The target was a biotin/lipoyl attachment domain-containing protein from Bacillota, or possibly one domain of it. The site lay along its strands and neighboring loops.

Target sequence: MAGDAVTAPMPGNILKVNVTAGQAVKEGDVLVVLEAMKMENEILAPKACTVKQVLVSKGSTVDTGATLVVLG

Starting nanobody: QVQLVESGGGLVQPGGSLRLSCAASGSFDSIQSMGWYRQAPGEQRESVASMNSTGKANTADSVKGRFTISRDNAKNTVALQMNSLKPEDTAVYYCHAYVWARGRYDMYWGQGTQVTVSS

Computed backbone of the complex, before any changes:
């Protein structure tokens, strides 16, 4: 998979997916919300870019390092 | 690549205060979030507080009103002001950072600093 990887910082559950493939995002836009360690963690876009692929959906369970979103 | 250096732990009486500090250094593009987890012997590690790059903070219910997290983005530091400390706050406190570098996010942890609340 070509592109920059947005990976899970810890195991948890995806509460929200705020983006779709092809969507333009800006630095700081929320990509997904991960529930981990009993807290909601917003995973933010690191720069202005386009979402290439979304690999998770609401309700997904992820392990540390799982790719959530690929950016272009 | 990224180093987290913690300070401020120690022994304190119940009702006392401590301020933890953590500085990030090394090679990275940006830090999405910084915060603290803690772990008491025989317990699972639990999140205490974190703050993202926009200033939004999450704080565990068990420490709300007593602990305050702050972040200096220019210095890449995060601090935890711990007031009204209780024996149940005794734990190793680990600084953590979720860092964007070289086309990916990665999580980094400090070595931990002991906080002991005891008469």
């Amino acid at each position: 998979m070509a592109g920059d990887a947005v990976t899970a910082p810890m195991p948890g559950n995806i509460l929200k997916v705020n983006v779709t493939a092809g969507q333009a995002v800006k630095e700081g836009d929320v990509l997904v919300v991960l529930e981990a360690m009993k807290m909601e963690n917003e995973i933010l876009a690191p720069k202005a870019c386009t979402v290439k692929q979304v690999l998770v959906s609401k309700g997904s369970t992820v392990d540390t390092g799982a790719t959530l979103v690929v950016l272009g | 690549q990224v180093q987290l250096v913690e300070s401020g732990g120690g022994l304190v009486q119940p009702g006392g205060s401590l301020r933890l500090s953590c500085a990030a250094s090394g090679s990275f593009d940006s830090i999405q979030s910084m915060g603290w987890y803690r772990q008491a012997p025989g317990e699972q590690r639990e999140s205490v507080a974190s703050m993202n790059s926009t200033g939004k903070a999450n704080t565990a219910d068990s420490v709300k009103g007593r602990f305050t997290i702050s972040r200096d983005n220019a210095k890449n530091t995060v601090a935890l002001q711990m007031n009204s400390l209780k024996p149940e706050d005794t734990a190793v406190y680990y600084c953590h950072a979720y860092v964007w570098a070289r086309g990916r996010y990665d999580m980094y942890w400090g070595q931990g600093t002991q906080v002991t609340v005891s008469s």

Numbering is sequential along each chain, not by an antibody scheme. The binder's CDR3 lay against target D4 to P9, I43, L44 and P46, while CDR2 and the framework covered the stretch from target M37 to L44. All structures and outcomes were computed, not measured. Each design was built on and compared with the template, the best design so far.

The first mutation was K56R in CDR2, where the lysine formed a salt bridge with target E42. Predicted engagement was preserved, and the template stayed. Arginine made the same bridge, so either positive side chain appeared to serve.

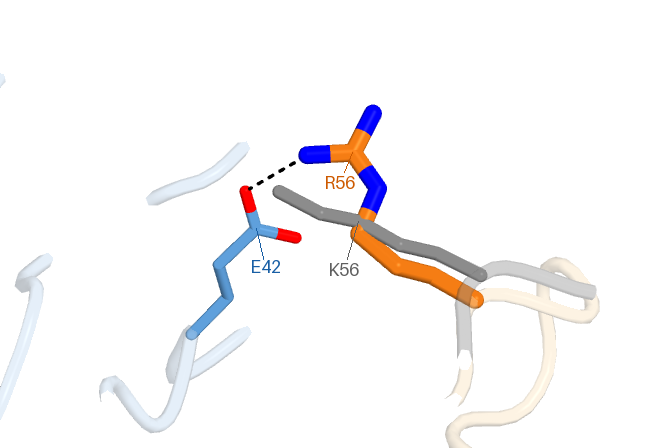
Binder K56R beside target E42, with the old side chain gray, the new one orange and target residues blue. Dashes in these pictures mark polar contacts in a single prediction; the description keeps to bonds found in a majority of the models.

T54A/M107Q changed a CDR2 threonine that grazed target L44 and a CDR3 methionine that rested on target P9. The computed verdict was greatly reduced binding. No reliable pose emerged. A polar amide may suit the proline ring poorly, but neither mutation was tested alone.

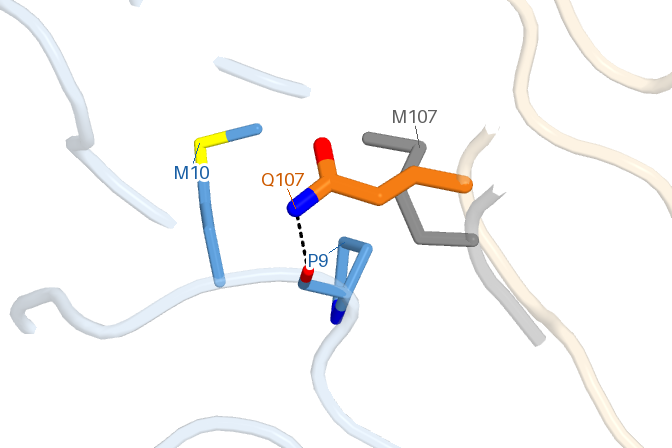
Binder M107Q with target P9 and M10.

Y105S replaced a CDR3 tyrosine that lay against target V6 and P46 and hydrogen-bonded to the L44 backbone, while its main chain bonded to A5 and T7. Computationally, this design bound better, and it became the template. Serine kept the main-chain bonds and added hydrogen bonds to the backbone and side chain of target T7, while binder Q32 shifted from target L44 to P46. A small hydroxyl side chain probably fitted this strand better than the ring.

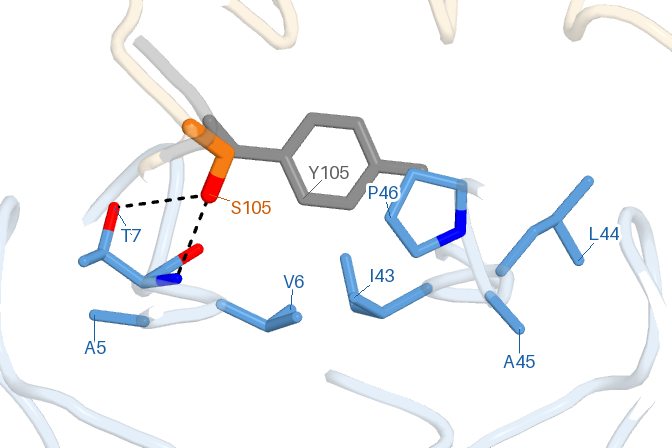
Binder Y105S with target A5 to T7 and I43 to P46.

S30D/S105D altered that T7-bonded serine and a CDR1 serine that brushed target P46. Engagement was predicted to be severely impaired, and the binder could not be placed with confidence. Burying a carboxylate against the target backbone could be costly, although S30D may have contributed.

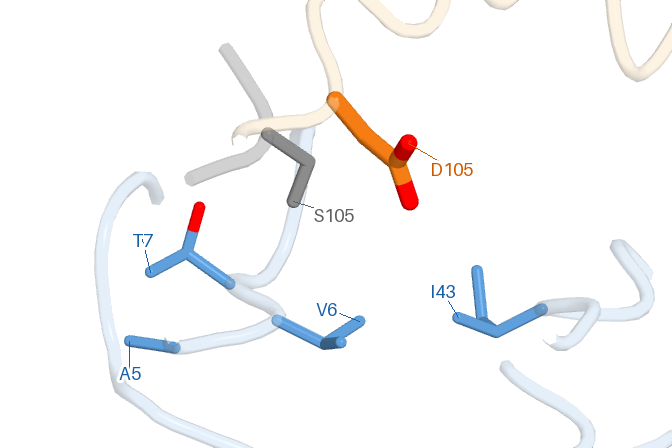
Binder S105D with target A5, V6, T7 and I43.

Y98F removed the hydroxyl from a CDR3 tyrosine that hydrogen-bonded to the target T7 backbone and contacted P9 and I43. The modelled verdict was reduced binding. Phenylalanine sat against target A8 and P9, without the hydrogen bond or the I43 contact, suggesting that the hydroxyl helped anchor the ring.

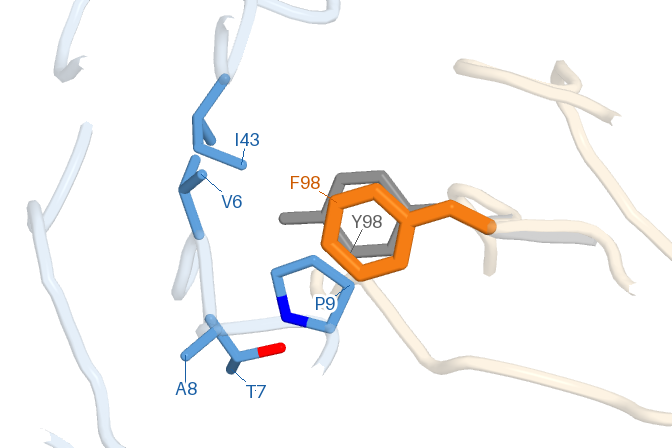
Binder Y98F with target V6 to P9 and I43.

Y98W put a larger ring in place of the same tyrosine. In the prediction, it bound far less favorably than the template. Tryptophan retained target P9 and I43 but lost the T7 bond, for which extra bulk was apparently no substitute.

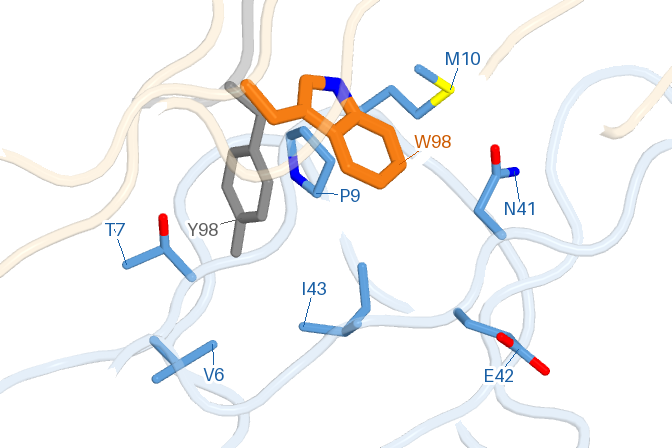
Binder Y98W with target residues including T7, P9 and I43.

R104Q neutralized a CDR3 arginine that only skimmed target A5, T7 and G65. Expected engagement fell sharply. Glutamine kept just a light touch on A5. Such faint contacts did not explain the size of the loss; the positive charge may have mattered near this acidic target.

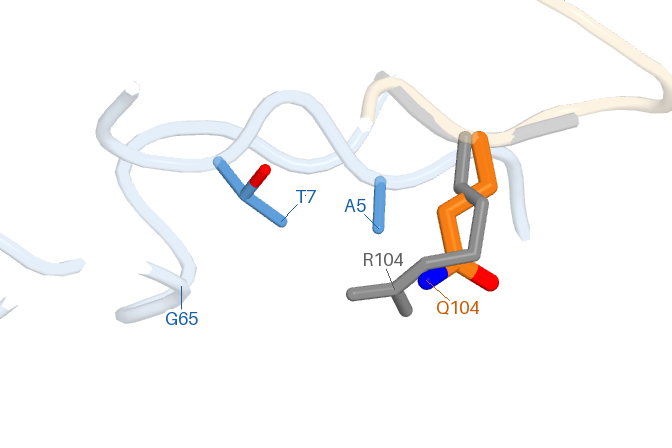
Binder R104Q with target A5, T7 and G65.

W100K/S105N replaced the CDR3 tryptophan lying across target D4, A5 and P46, along with the serine bonded to T7. The predicted verdict was much weaker binding, with no dependable pose. Loss of the broad ring or crowding at binder position 105 could each have been responsible.

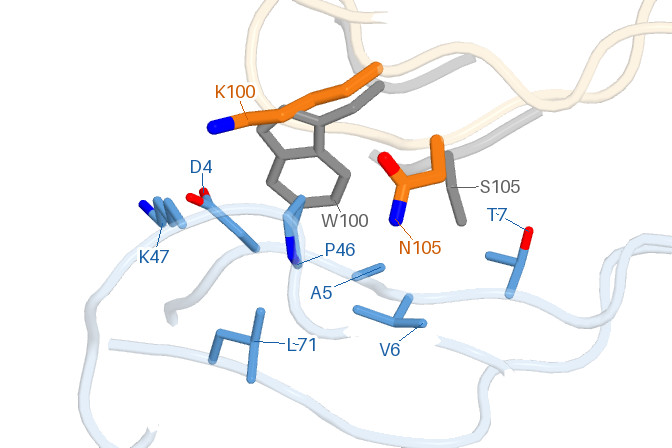
Binder W100K/S105N laid onto the earlier design's pose, with target D4 to T7, P46, K47 and L71.

R104Q/D106I paired the earlier arginine mutation with replacement of an aspartate that lightly touched target T7. Computationally, the design bound less well than the template. Q104 grazed target A5, and I106 found no lasting contact. The loss was milder than with R104Q alone, perhaps because removing an acid restored the loop's net charge.

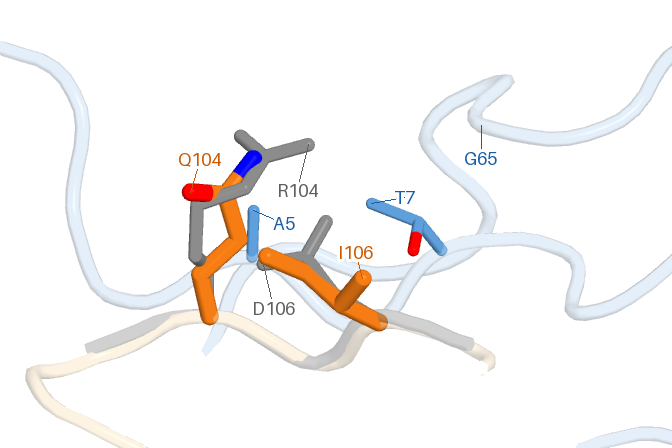
Binder R104Q/D106I with target A5, T7 and G65.

T54M/S105T changed the threonine at the edge of target L44 and the serine bonded to A5 and T7. Predicted engagement was enhanced, and both mutations entered the template. M54 reached target G28, while T105 kept the bonds to the target backbone but lost the one to the T7 side chain. Binder W100 traded target A5 for K47, and binder R104 settled against A5. Methionine's reach and threonine's preference for strands were both plausible causes, but their effects were not separated.

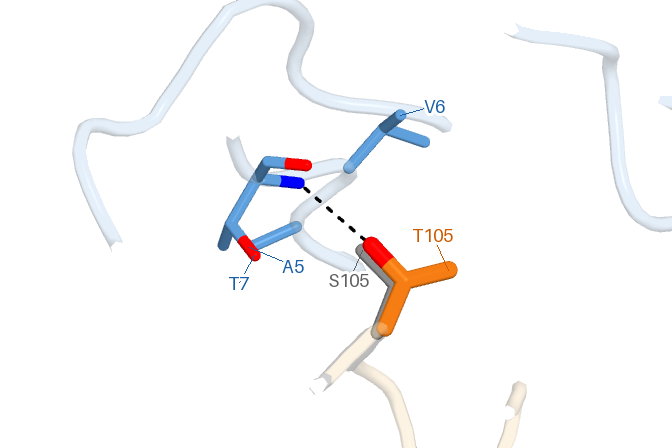
Binder S105T with target A5, V6 and T7.

N52E replaced a CDR2 asparagine that leaned on target L44. The computed verdict was a large loss of binding, and the pose was uncertain. A longer, negative side chain probably sat badly beside the target's nonpolar L44 and acidic E42.

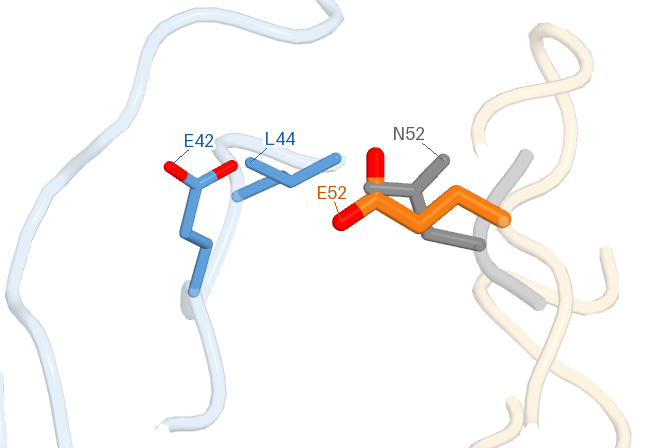
Binder N52E with target E42 and L44.

S30R/T105H altered the serine near target P46 and the threonine bonded to A5 and T7. As modelled, this design bound far worse than the template. R30 formed a salt bridge with target E27. H105 kept the main-chain bonds and contacted target V6 and P46, as tyrosine had, but made no side-chain bond to T7. Binder Q32 returned to target L44, and binder W100 and R104 lost their packing against K47 and A5. The new bridge apparently could not offset these changes.

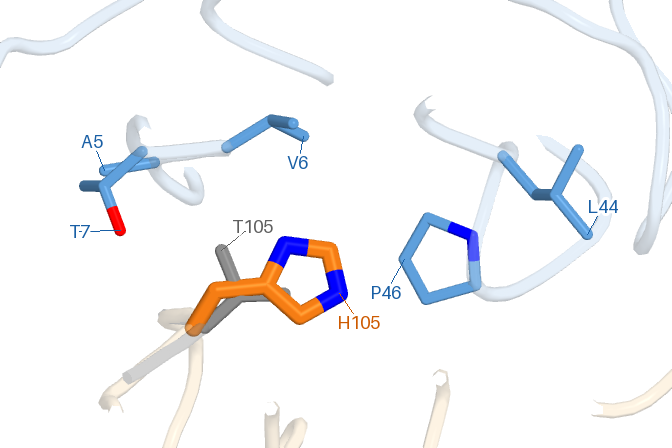
Binder T105H with target A5 to T7, L44 and P46.

S30T/G103S changed the same CDR1 serine and a CDR3 glycine whose backbone bonded to that of target A5. Engagement was expected to be strongly impaired. T30 still only brushed target P46, S103 kept the A5 bond and added one to D4, and T105 gained a bond to the target T7 side chain. These contacts did not account for the loss.

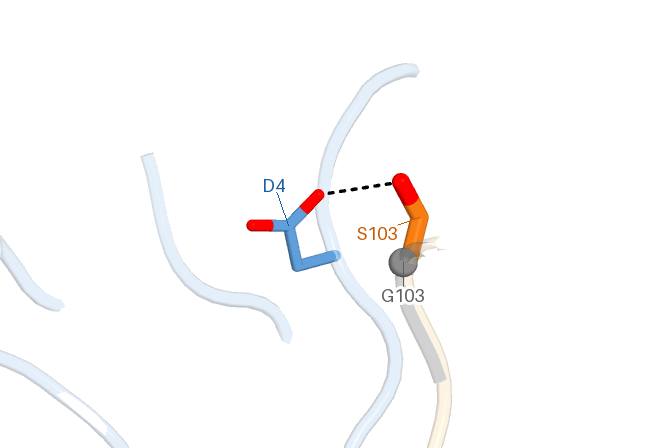
Binder G103S with target D4.

R104G removed the arginine side chain now resting on target A5. The predicted verdict was greatly reduced binding. Glycine scarcely reached target D4 and A5, binder G103 lost its backbone bond to A5, and binder Q32 and W100 shifted contacts. Added flexibility may have loosened the loop, compounding the loss of charge.

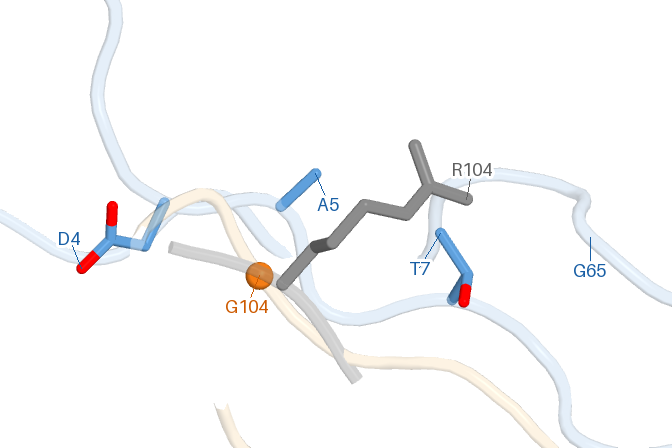
Binder R104G with target D4, A5, T7 and G65.

Y98M replaced the tyrosine spanning target T7, P9 and I43. Computationally, it bound much less favorably than the template. Methionine kept the P9 and I43 contacts but, like phenylalanine and tryptophan, lacked the T7 bond, again pointing to the hydroxyl.

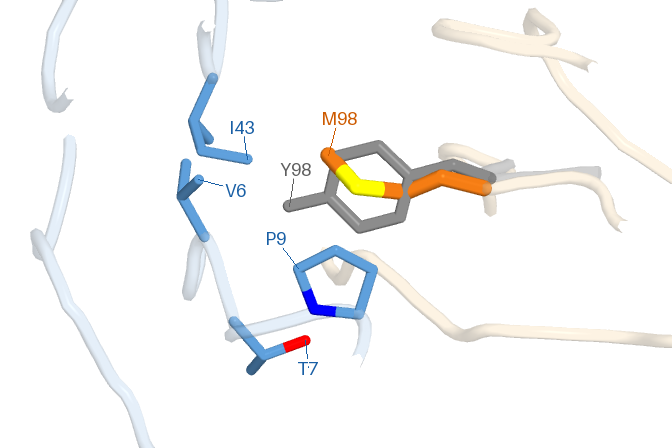
Binder Y98M with target V6, T7, P9 and I43.

G103S was then made alone, at the glycine paired with target A5. Predicted engagement was about the same, and the template was retained. Serine kept that pairing and both touched and hydrogen-bonded to target D4, with no evident benefit. This implicated S30T, alone or in combination, in the earlier loss.

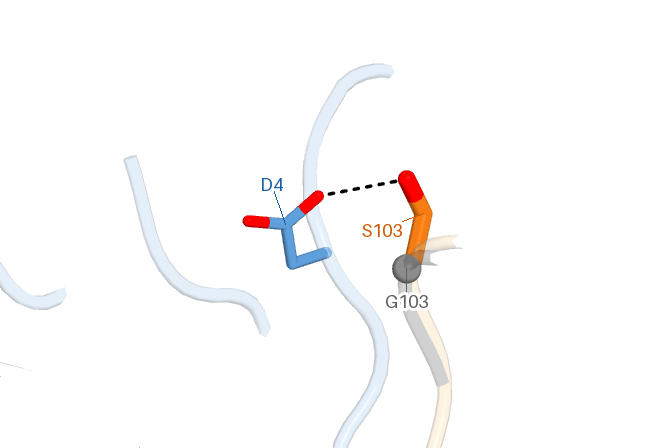
Binder G103S beside target D4.

R104K/T105D replaced the arginine on target A5 and the threonine bonded to A5 and T7. The modelled verdict was far weaker binding, with no trustworthy pose. Since lysine conserved the charge, aspartate against the target strand was the likelier cause, though it was never tested alone.

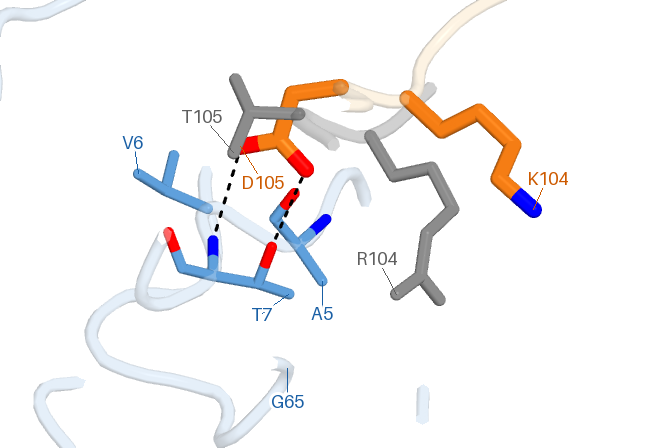
Binder R104K/T105D with target A5, V6, T7 and G65.

The best design carried T54M/Y105T relative to the start, with position 105 reached by way of serine. It was predicted to bind far better than the starting nanobody, and its interface was modelled with confidence.

Final sequence: QVQLVESGGGLVQPGGSLRLSCAASGSFDSIQSMGWYRQAPGEQRESVASMNSMGKANTADSVKGRFTISRDNAKNTVALQMNSLKPEDTAVYYCHAYVWARGRTDMYWGQGTQVTVSS

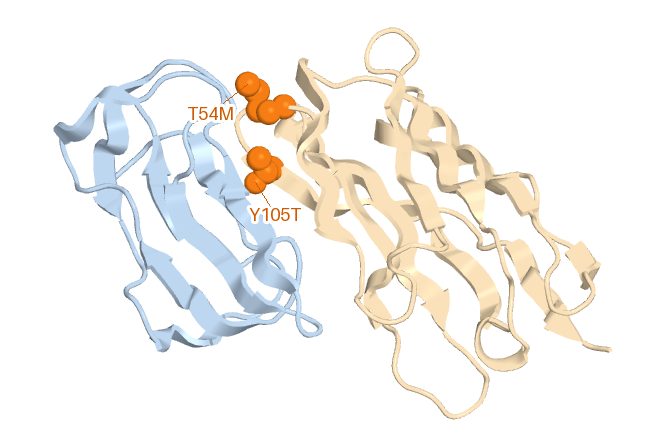
The final complex, with the target pale blue, the binder pale orange and side chains that differ from the start as orange spheres.

Overall, the predictions favored a CDR3 hydrogen-bonded along the target's A5 to T7 strand. On the binder, that meant serine or threonine at 105, tyrosine at 98 for both its ring and its hydroxyl, arginine at 104, and glycine or serine at 103. Binder W100 and M107 covered target P46 and P9, though neither was varied alone. In CDR2, the predictions favored asparagine over glutamate at 52, accepted lysine or arginine at 56 opposite target E42, and supported methionine at 54 when paired with T105.

They argued against losing the binder's Y98 hydroxyl or R104 charge and, on evidence mostly from paired mutations, against bulky or acidic residues at 105 and substitutions at S30. An extra salt bridge or hydrogen bond at the rim was no assurance of better predicted binding.